# Mutating an antibody interface against an Xre family regulator

The target was a bacterial DNA-binding transcriptional regulator of the Xre family: MISYEPLWQTMKRHGATTYTLQAKAGISSSTIRRMQANESVSTNTLDTLCKFFNCELDDIVKFQPDEK

The starting binder was an antibody Fv: VH: QVELVQSGAEVKKPGESLKISCKGSGYNLEKSNFGWVRQAPGKGLEWMGEINFQISSTEYSPSFQGQVTISADKSISTAYLQWSSLKASDTAMYYCARYRSSYPEDLYWGQGTLVTVSS VL: DIALTQPASVSGSPGQSITISCTGTSSNIGGDAYVSWYQQHPGKAPKLMIYEDDKRPSGVSNRFSGSKSGNTASLTISGLQAEDEADYYCSSPDESIETMVFGGGTKLTVL

The site spanned two mostly helical stretches of the target. The light chain faced Q9 to K24, including the G15–T17 loop, while the heavy chain mainly covered K51 to D59, including the N54–E56 loop.

Antibody residues are labelled heavy-chain or light-chain, unlabelled residues are the target's, and numbering is sequential along each chain. All structures and binding changes here were computed, and none was checked by experiment.

## Light-chain loops along Q9 to K24

The first variant paired light-chain Y34F and P93R, and computed binding went down. Phenylalanine still rested against K12 and R13 but lacked the hydroxyl that had hydrogen-bonded to Q9. Arginine kept proline's contacts with H14 and G15 and bonded to the H14 backbone, yet heavy-chain E59 lost its salt bridge to K24 and light-chain E98 its bond to T20. Either mutation could have been responsible.

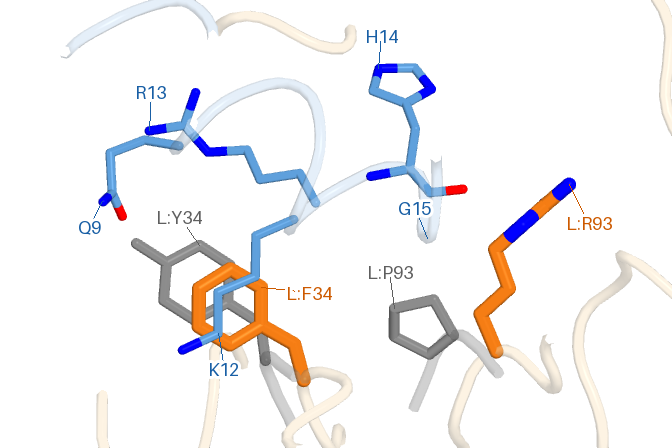
Light-chain Y34F and P93R near Q9 and K12–G15, with old side chains gray, new ones orange and target residues blue. In every panel, a dashed line is a polar contact in that particular model; the discussion ignores those that don't recur across predictions.

With heavy-chain Q54E and light-chain E98N, predicted affinity was lower. The heavy-chain glutamate lay against K51 as glutamine had. The shorter, neutral light-chain asparagine gave up the T20 hydrogen bond and K24 salt bridge, making it the likelier cause.

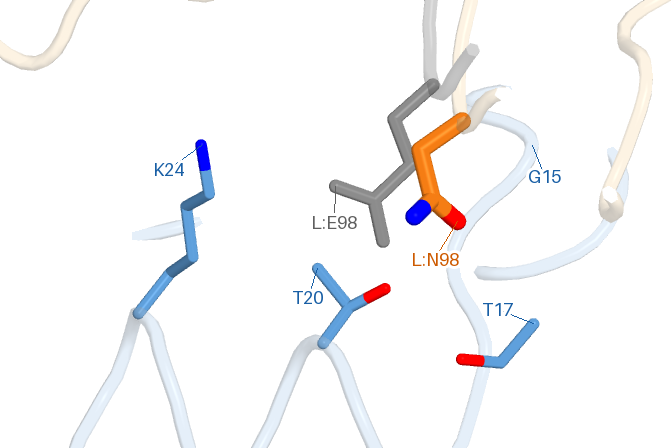
Light-chain E98N beside T20 and K24.

## CDR-H2 around K51

Heavy-chain I55S was predicted to be deleterious. Isoleucine had packed against K51, which serine hardly reached, and heavy-chain R100 lost its salt bridge to E56. Lysine's long hydrocarbon stem probably suited the larger, nonpolar neighbour.

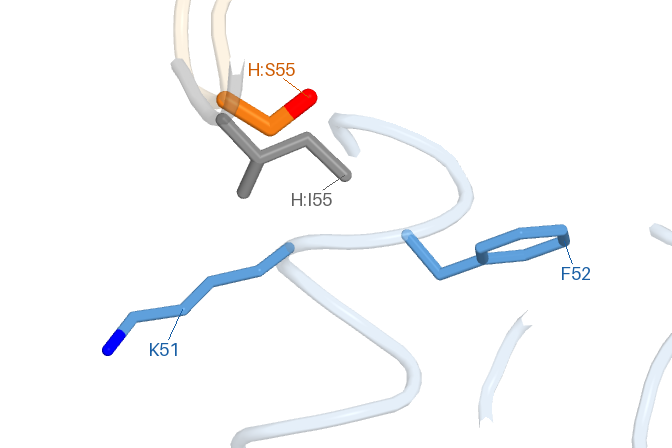
Heavy-chain I55S beside K51 and F52.

Heavy-chain N52V and E59Y together sent computed binding far down. The asparagine had hydrogen-bonded to N54 and the backbones of K51 and F52, and the glutamate had paired with K24. The variant could not be placed reliably, so its contacts were unknown, although valine's side chain cannot hydrogen-bond and tyrosine lacks the charge.

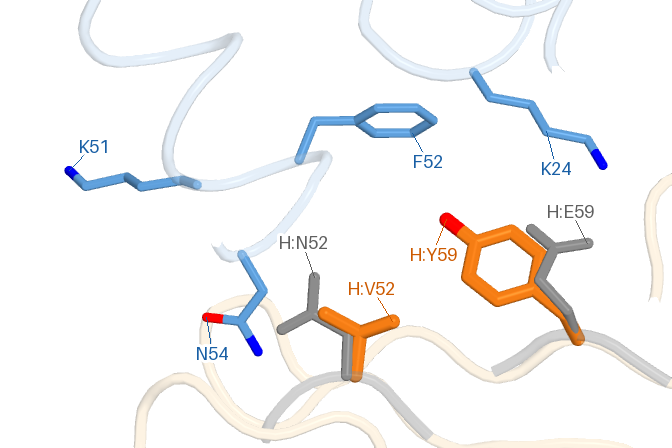
Heavy-chain N52V and E59Y laid onto the earlier pose, near K24, K51, F52 and N54.

## Heavy-chain contacts from N54 to D59

Heavy-chain K31Y was predicted to be neutral. This CDR-H1 position exchanged a salt bridge with E56 for a hydrogen bond from its backbone to N54.

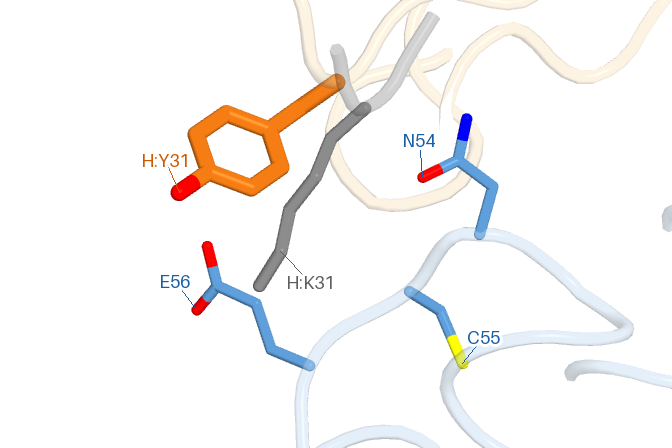
Heavy-chain K31Y beside N54, C55 and E56.

A smaller replacement, heavy-chain K31T, also left predicted affinity about level. Threonine made the same exchange, suggesting that the lysine's salt bridge was replaceable.

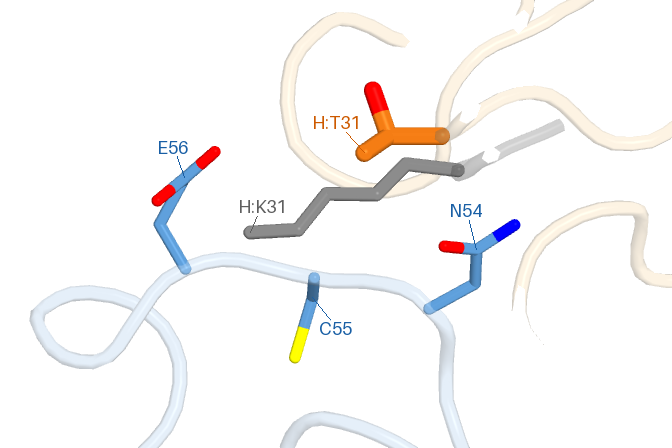
Heavy-chain K31T beside N54, C55 and E56.

In CDR-H3, heavy-chain S101N and S102K weakened the modelled interaction. Asparagine bonded to the F53 backbone instead of H14. Lysine replaced serine's hydrogen bonds to D59 and the E56 backbone with salt bridges to D58 and D59, while heavy-chain R100 lost its pairing with E56. The new charge pairs apparently did not repay the losses.

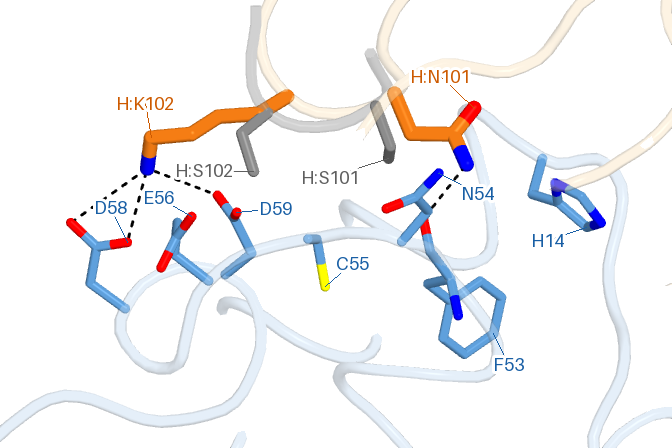
Heavy-chain S101N and S102K among H14, F53, E56, D58 and D59.

## CDR-L1 at K12

Light-chain D32N raised predicted affinity, and this variant replaced the starting design as the incumbent. A salt bridge to K12 became simple packing, and light-chain E98 lost its bond to T20. Meanwhile heavy-chain K31 settled against E56 and heavy-chain S101 against H14. Those distant adjustments may have helped, but the local contacts did not explain the gain.

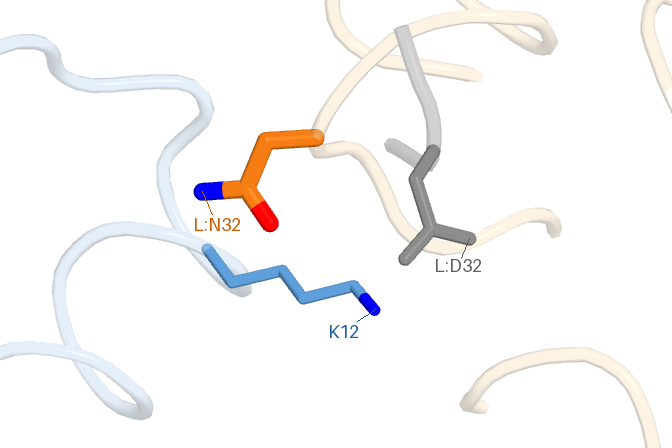
Light-chain D32N beside K12, with the old binder laid onto the new pose.

## Around the N54 and G15 loops

On this background, heavy-chain S32L left computed binding essentially unchanged. Both residues bonded to N54 through their backbone, which plausibly made the side chain unimportant.

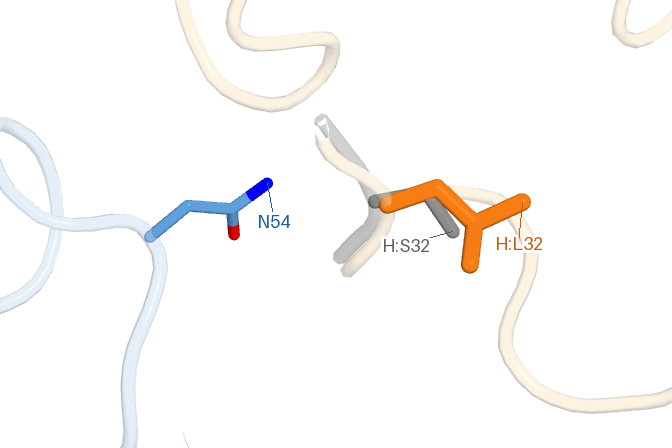
Heavy-chain S32L beside N54.

Combining heavy-chain K31L and S102Y lowered predicted affinity. Leucine lost the salt bridge and packing with E56, without the N54 bond that tyrosine and threonine had gained there. In CDR-H3, tyrosine leaned on D59 where serine had hydrogen-bonded. Both losses may have counted.

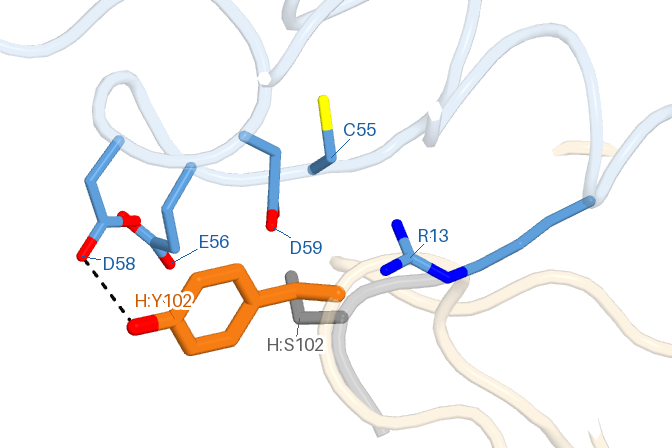
Heavy-chain S102Y near R13, E56 and D59.

Light-chain N32D and E95A made the modelled interaction weaker. Aspartate restored the K12 salt bridge but undid a mutation that had been favorable alone. Alanine lost glutamate's packing on T17 and only grazed G15, possibly adding to the cost.

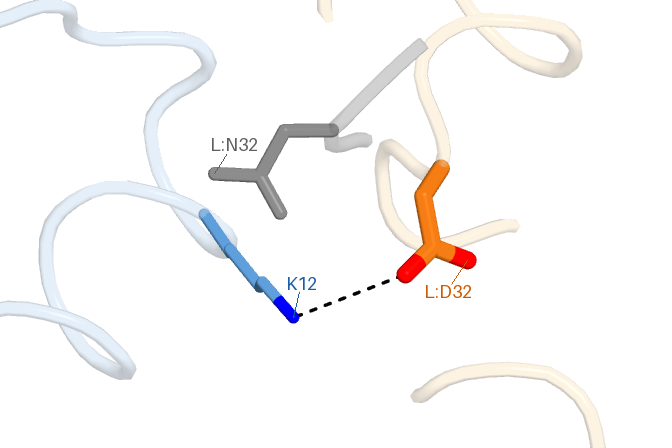
Light-chain N32D beside K12.

With heavy-chain S32H and light-chain E95Y, computed binding went up, and both mutations joined the incumbent. Histidine kept serine's backbone bond to N54. Tyrosine spread across G15, A16 and T17, where glutamate had packed only on T17. A broad ring suits a loop of small residues, making it the more plausible contributor, though it was never tested alone. Light-chain N32 also traded packing for a backbone bond to K12, heavy-chain S101 gained one to R13, and light-chain E98 regained its bond to T20.

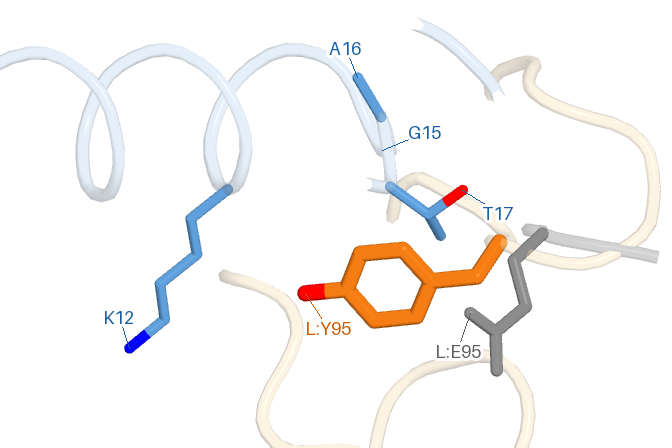
Light-chain E95Y beside G15, A16 and T17.

Heavy-chain N52I with light-chain N32G gave far lower predicted affinity. Isoleucine still touched N54 but lost asparagine's hydrogen bonds to it and to the K51 and F52 backbones. Glycine scarcely met K12, and light-chain Y34 lost its bond to Q9. Both nonpolar replacements of heavy-chain N52 had thus accompanied large drops, implicating its amide, although each came with a second mutation.

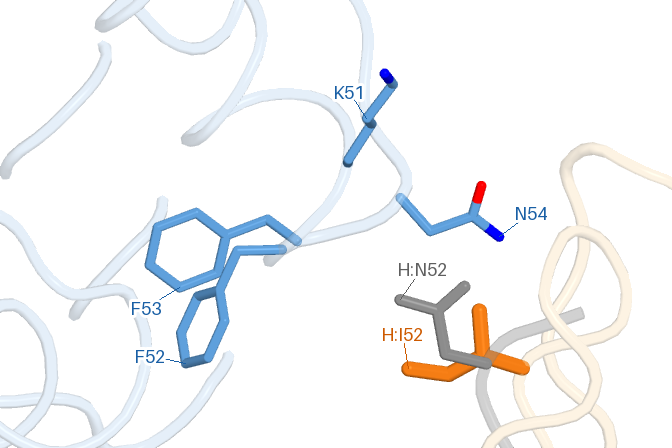
Heavy-chain N52I beside K51–N54.

Heavy-chain K31F made little difference to the modelled interaction and was not kept. The E56 salt bridge disappeared, phenylalanine merely brushed N54, and heavy-chain S101 lost its backbone bond to R13. Again the lysine appeared dispensable.

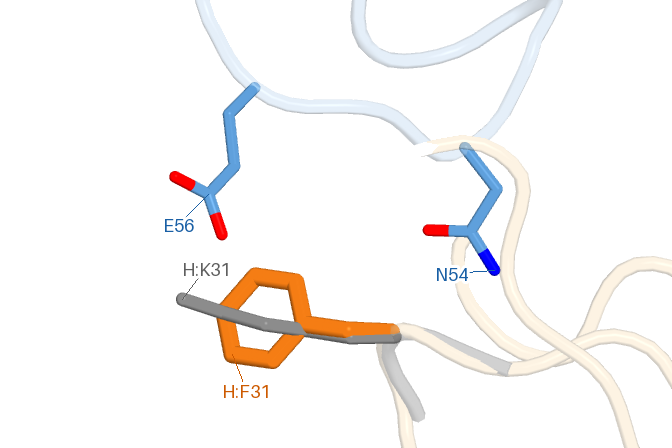
Heavy-chain K31F beside N54 and E56.

## The prolines facing R13 and G15

Light-chain P93D was predicted to be strongly deleterious. Proline had sat against G15, and no dependable complex emerged with aspartate. The mutation may have loosened CDR-L3 or forced a charge into a snug spot without a partner.

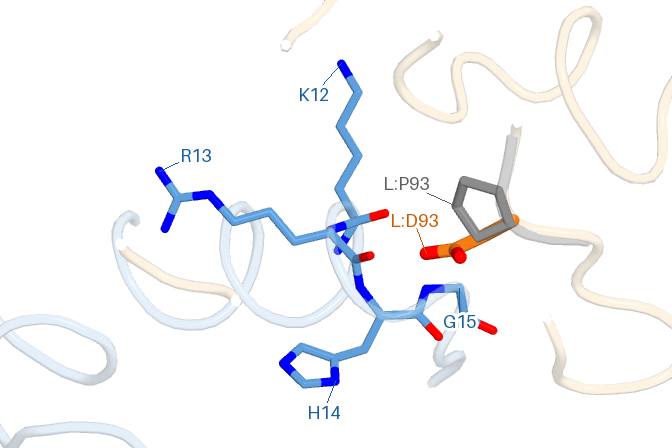
Light-chain P93D laid onto the earlier pose, near K12–G15.

When heavy-chain P104W accompanied light-chain P93E, computed binding fell steeply. The prolines had contacted R13 and G15 respectively, and the variant's placement was too uncertain to interpret. Another acid near G15 might have sufficed, leaving the effect of tryptophan's bulk unresolved.

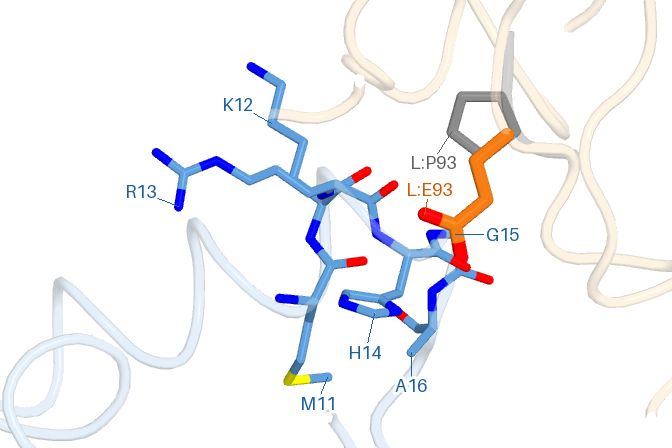
Light-chain P93E laid onto the earlier pose, near M11–A16.

## The surface around H14, N54 and C55

The triple mutation heavy-chain K31F, H32S and S101I strengthened the modelled interaction and gave a new incumbent. In place of lysine's E56 salt bridge, phenylalanine now lay across N54, C55 and E56 and bonded to N54 through its backbone. Isoleucine surrendered serine's hydrogen bond to H14, kept the backbone bond to R13, and packed against R13, H14 and C55. The restored serine held N54 as histidine had.

Nearby, heavy-chain Q54 gained a bond to N54 and heavy-chain S102 a backbone bond to R13, while heavy-chain R100 lost its E56 salt bridge. Since phenylalanine alone had been neutral, the two nonpolar residues may have cooperated around C55, but no single mutation could be credited.

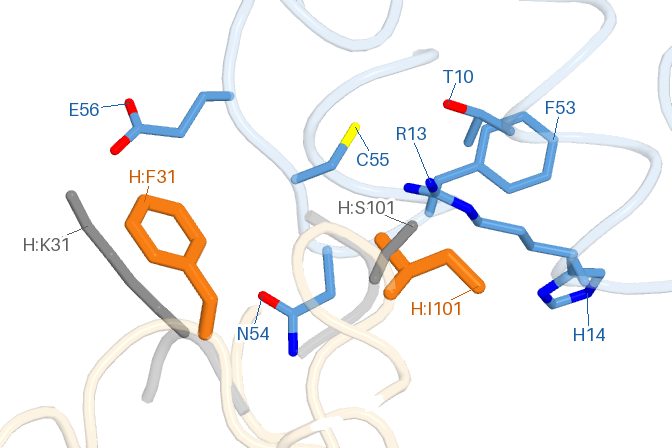
Heavy-chain S101I and K31F among R13, H14 and N54–E56.

Heavy-chain F31T and N33R brought predicted affinity down. Threonine lost the ring's packing and the backbone bond to N54. Arginine preserved asparagine's bond to N54 and added one to the F52 backbone, and heavy-chain R100 paired with E56 again. However, heavy-chain S32, N52 and Q54 each lost contacts with N54. Removing the ring, crowding the site with arginine, or both could explain the decline.

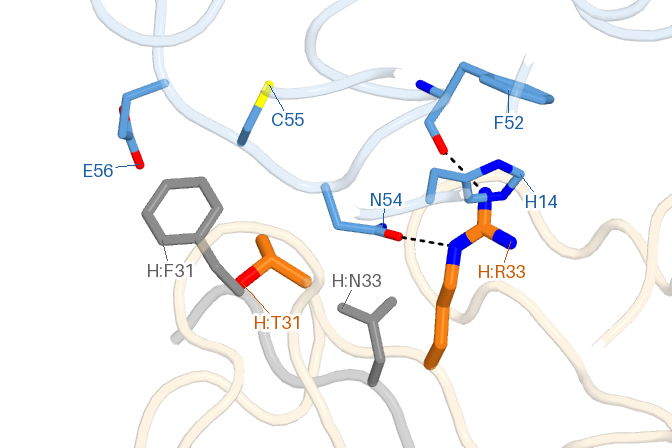
Heavy-chain F31T and N33R near F52 and N54–E56.

## What this target wants from a binder

The best design carried heavy-chain K31F and S101I with light-chain D32N and E95Y. Its predicted affinity was far higher than the starting design's, and its interface was modelled with confidence.

Final sequence: VH: QVELVQSGAEVKKPGESLKISCKGSGYNLEFSNFGWVRQAPGKGLEWMGEINFQISSTEYSPSFQGQVTISADKSISTAYLQWSSLKASDTAMYYCARYRISYPEDLYWGQGTLVTVSS VL: DIALTQPASVSGSPGQSITISCTGTSSNIGGNAYVSWYQQHPGKAPKLMIYEDDKRPSGVSNRFSGSKSGNTASLTISGLQAEDEADYYCSSPDYSIETMVFGGGTKLTVL

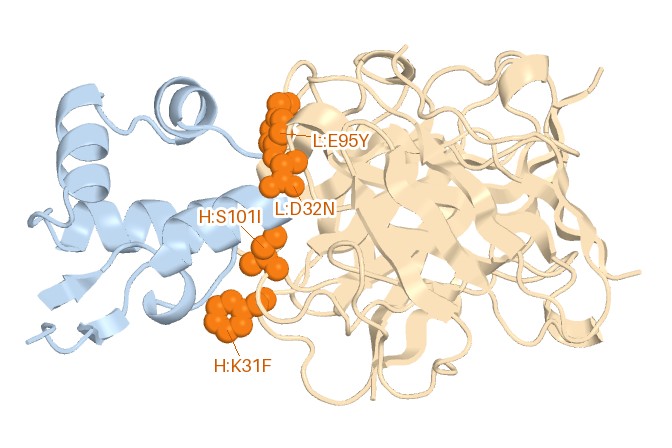
The final complex, with the target pale blue, the binder pale orange and side chains that differ from the start as orange spheres.

On the heavy chain, the predictions favored a compact hydrogen-bonding residue, heavy-chain N52, facing N54 and the K51–F52 backbone. Around it they favored nonpolar packing, with heavy-chain I55 against K51 and heavy-chain F31 and I101 together around C55. Small, polar heavy-chain S102 appeared to suit D59, while heavy-chain position 32 bonded through its backbone and tolerated different side chains.

On the other half of the site, they favored neutral light-chain N32 at K12, rigid light-chain P93 at G15 and aromatic light-chain Y95 over the G15–T17 loop. Paired mutations also argued for keeping the hydroxyl of light-chain Y34 for Q9 and the acid of light-chain E98 for T20 and K24.

The predictions most clearly disfavored an acid at light-chain position 93 and, less directly, a nonpolar residue at heavy-chain position 52. Salt bridges were a poor guide on their own: the favored designs gave up those to K12 and E56 while gaining close packing and backbone hydrogen bonds.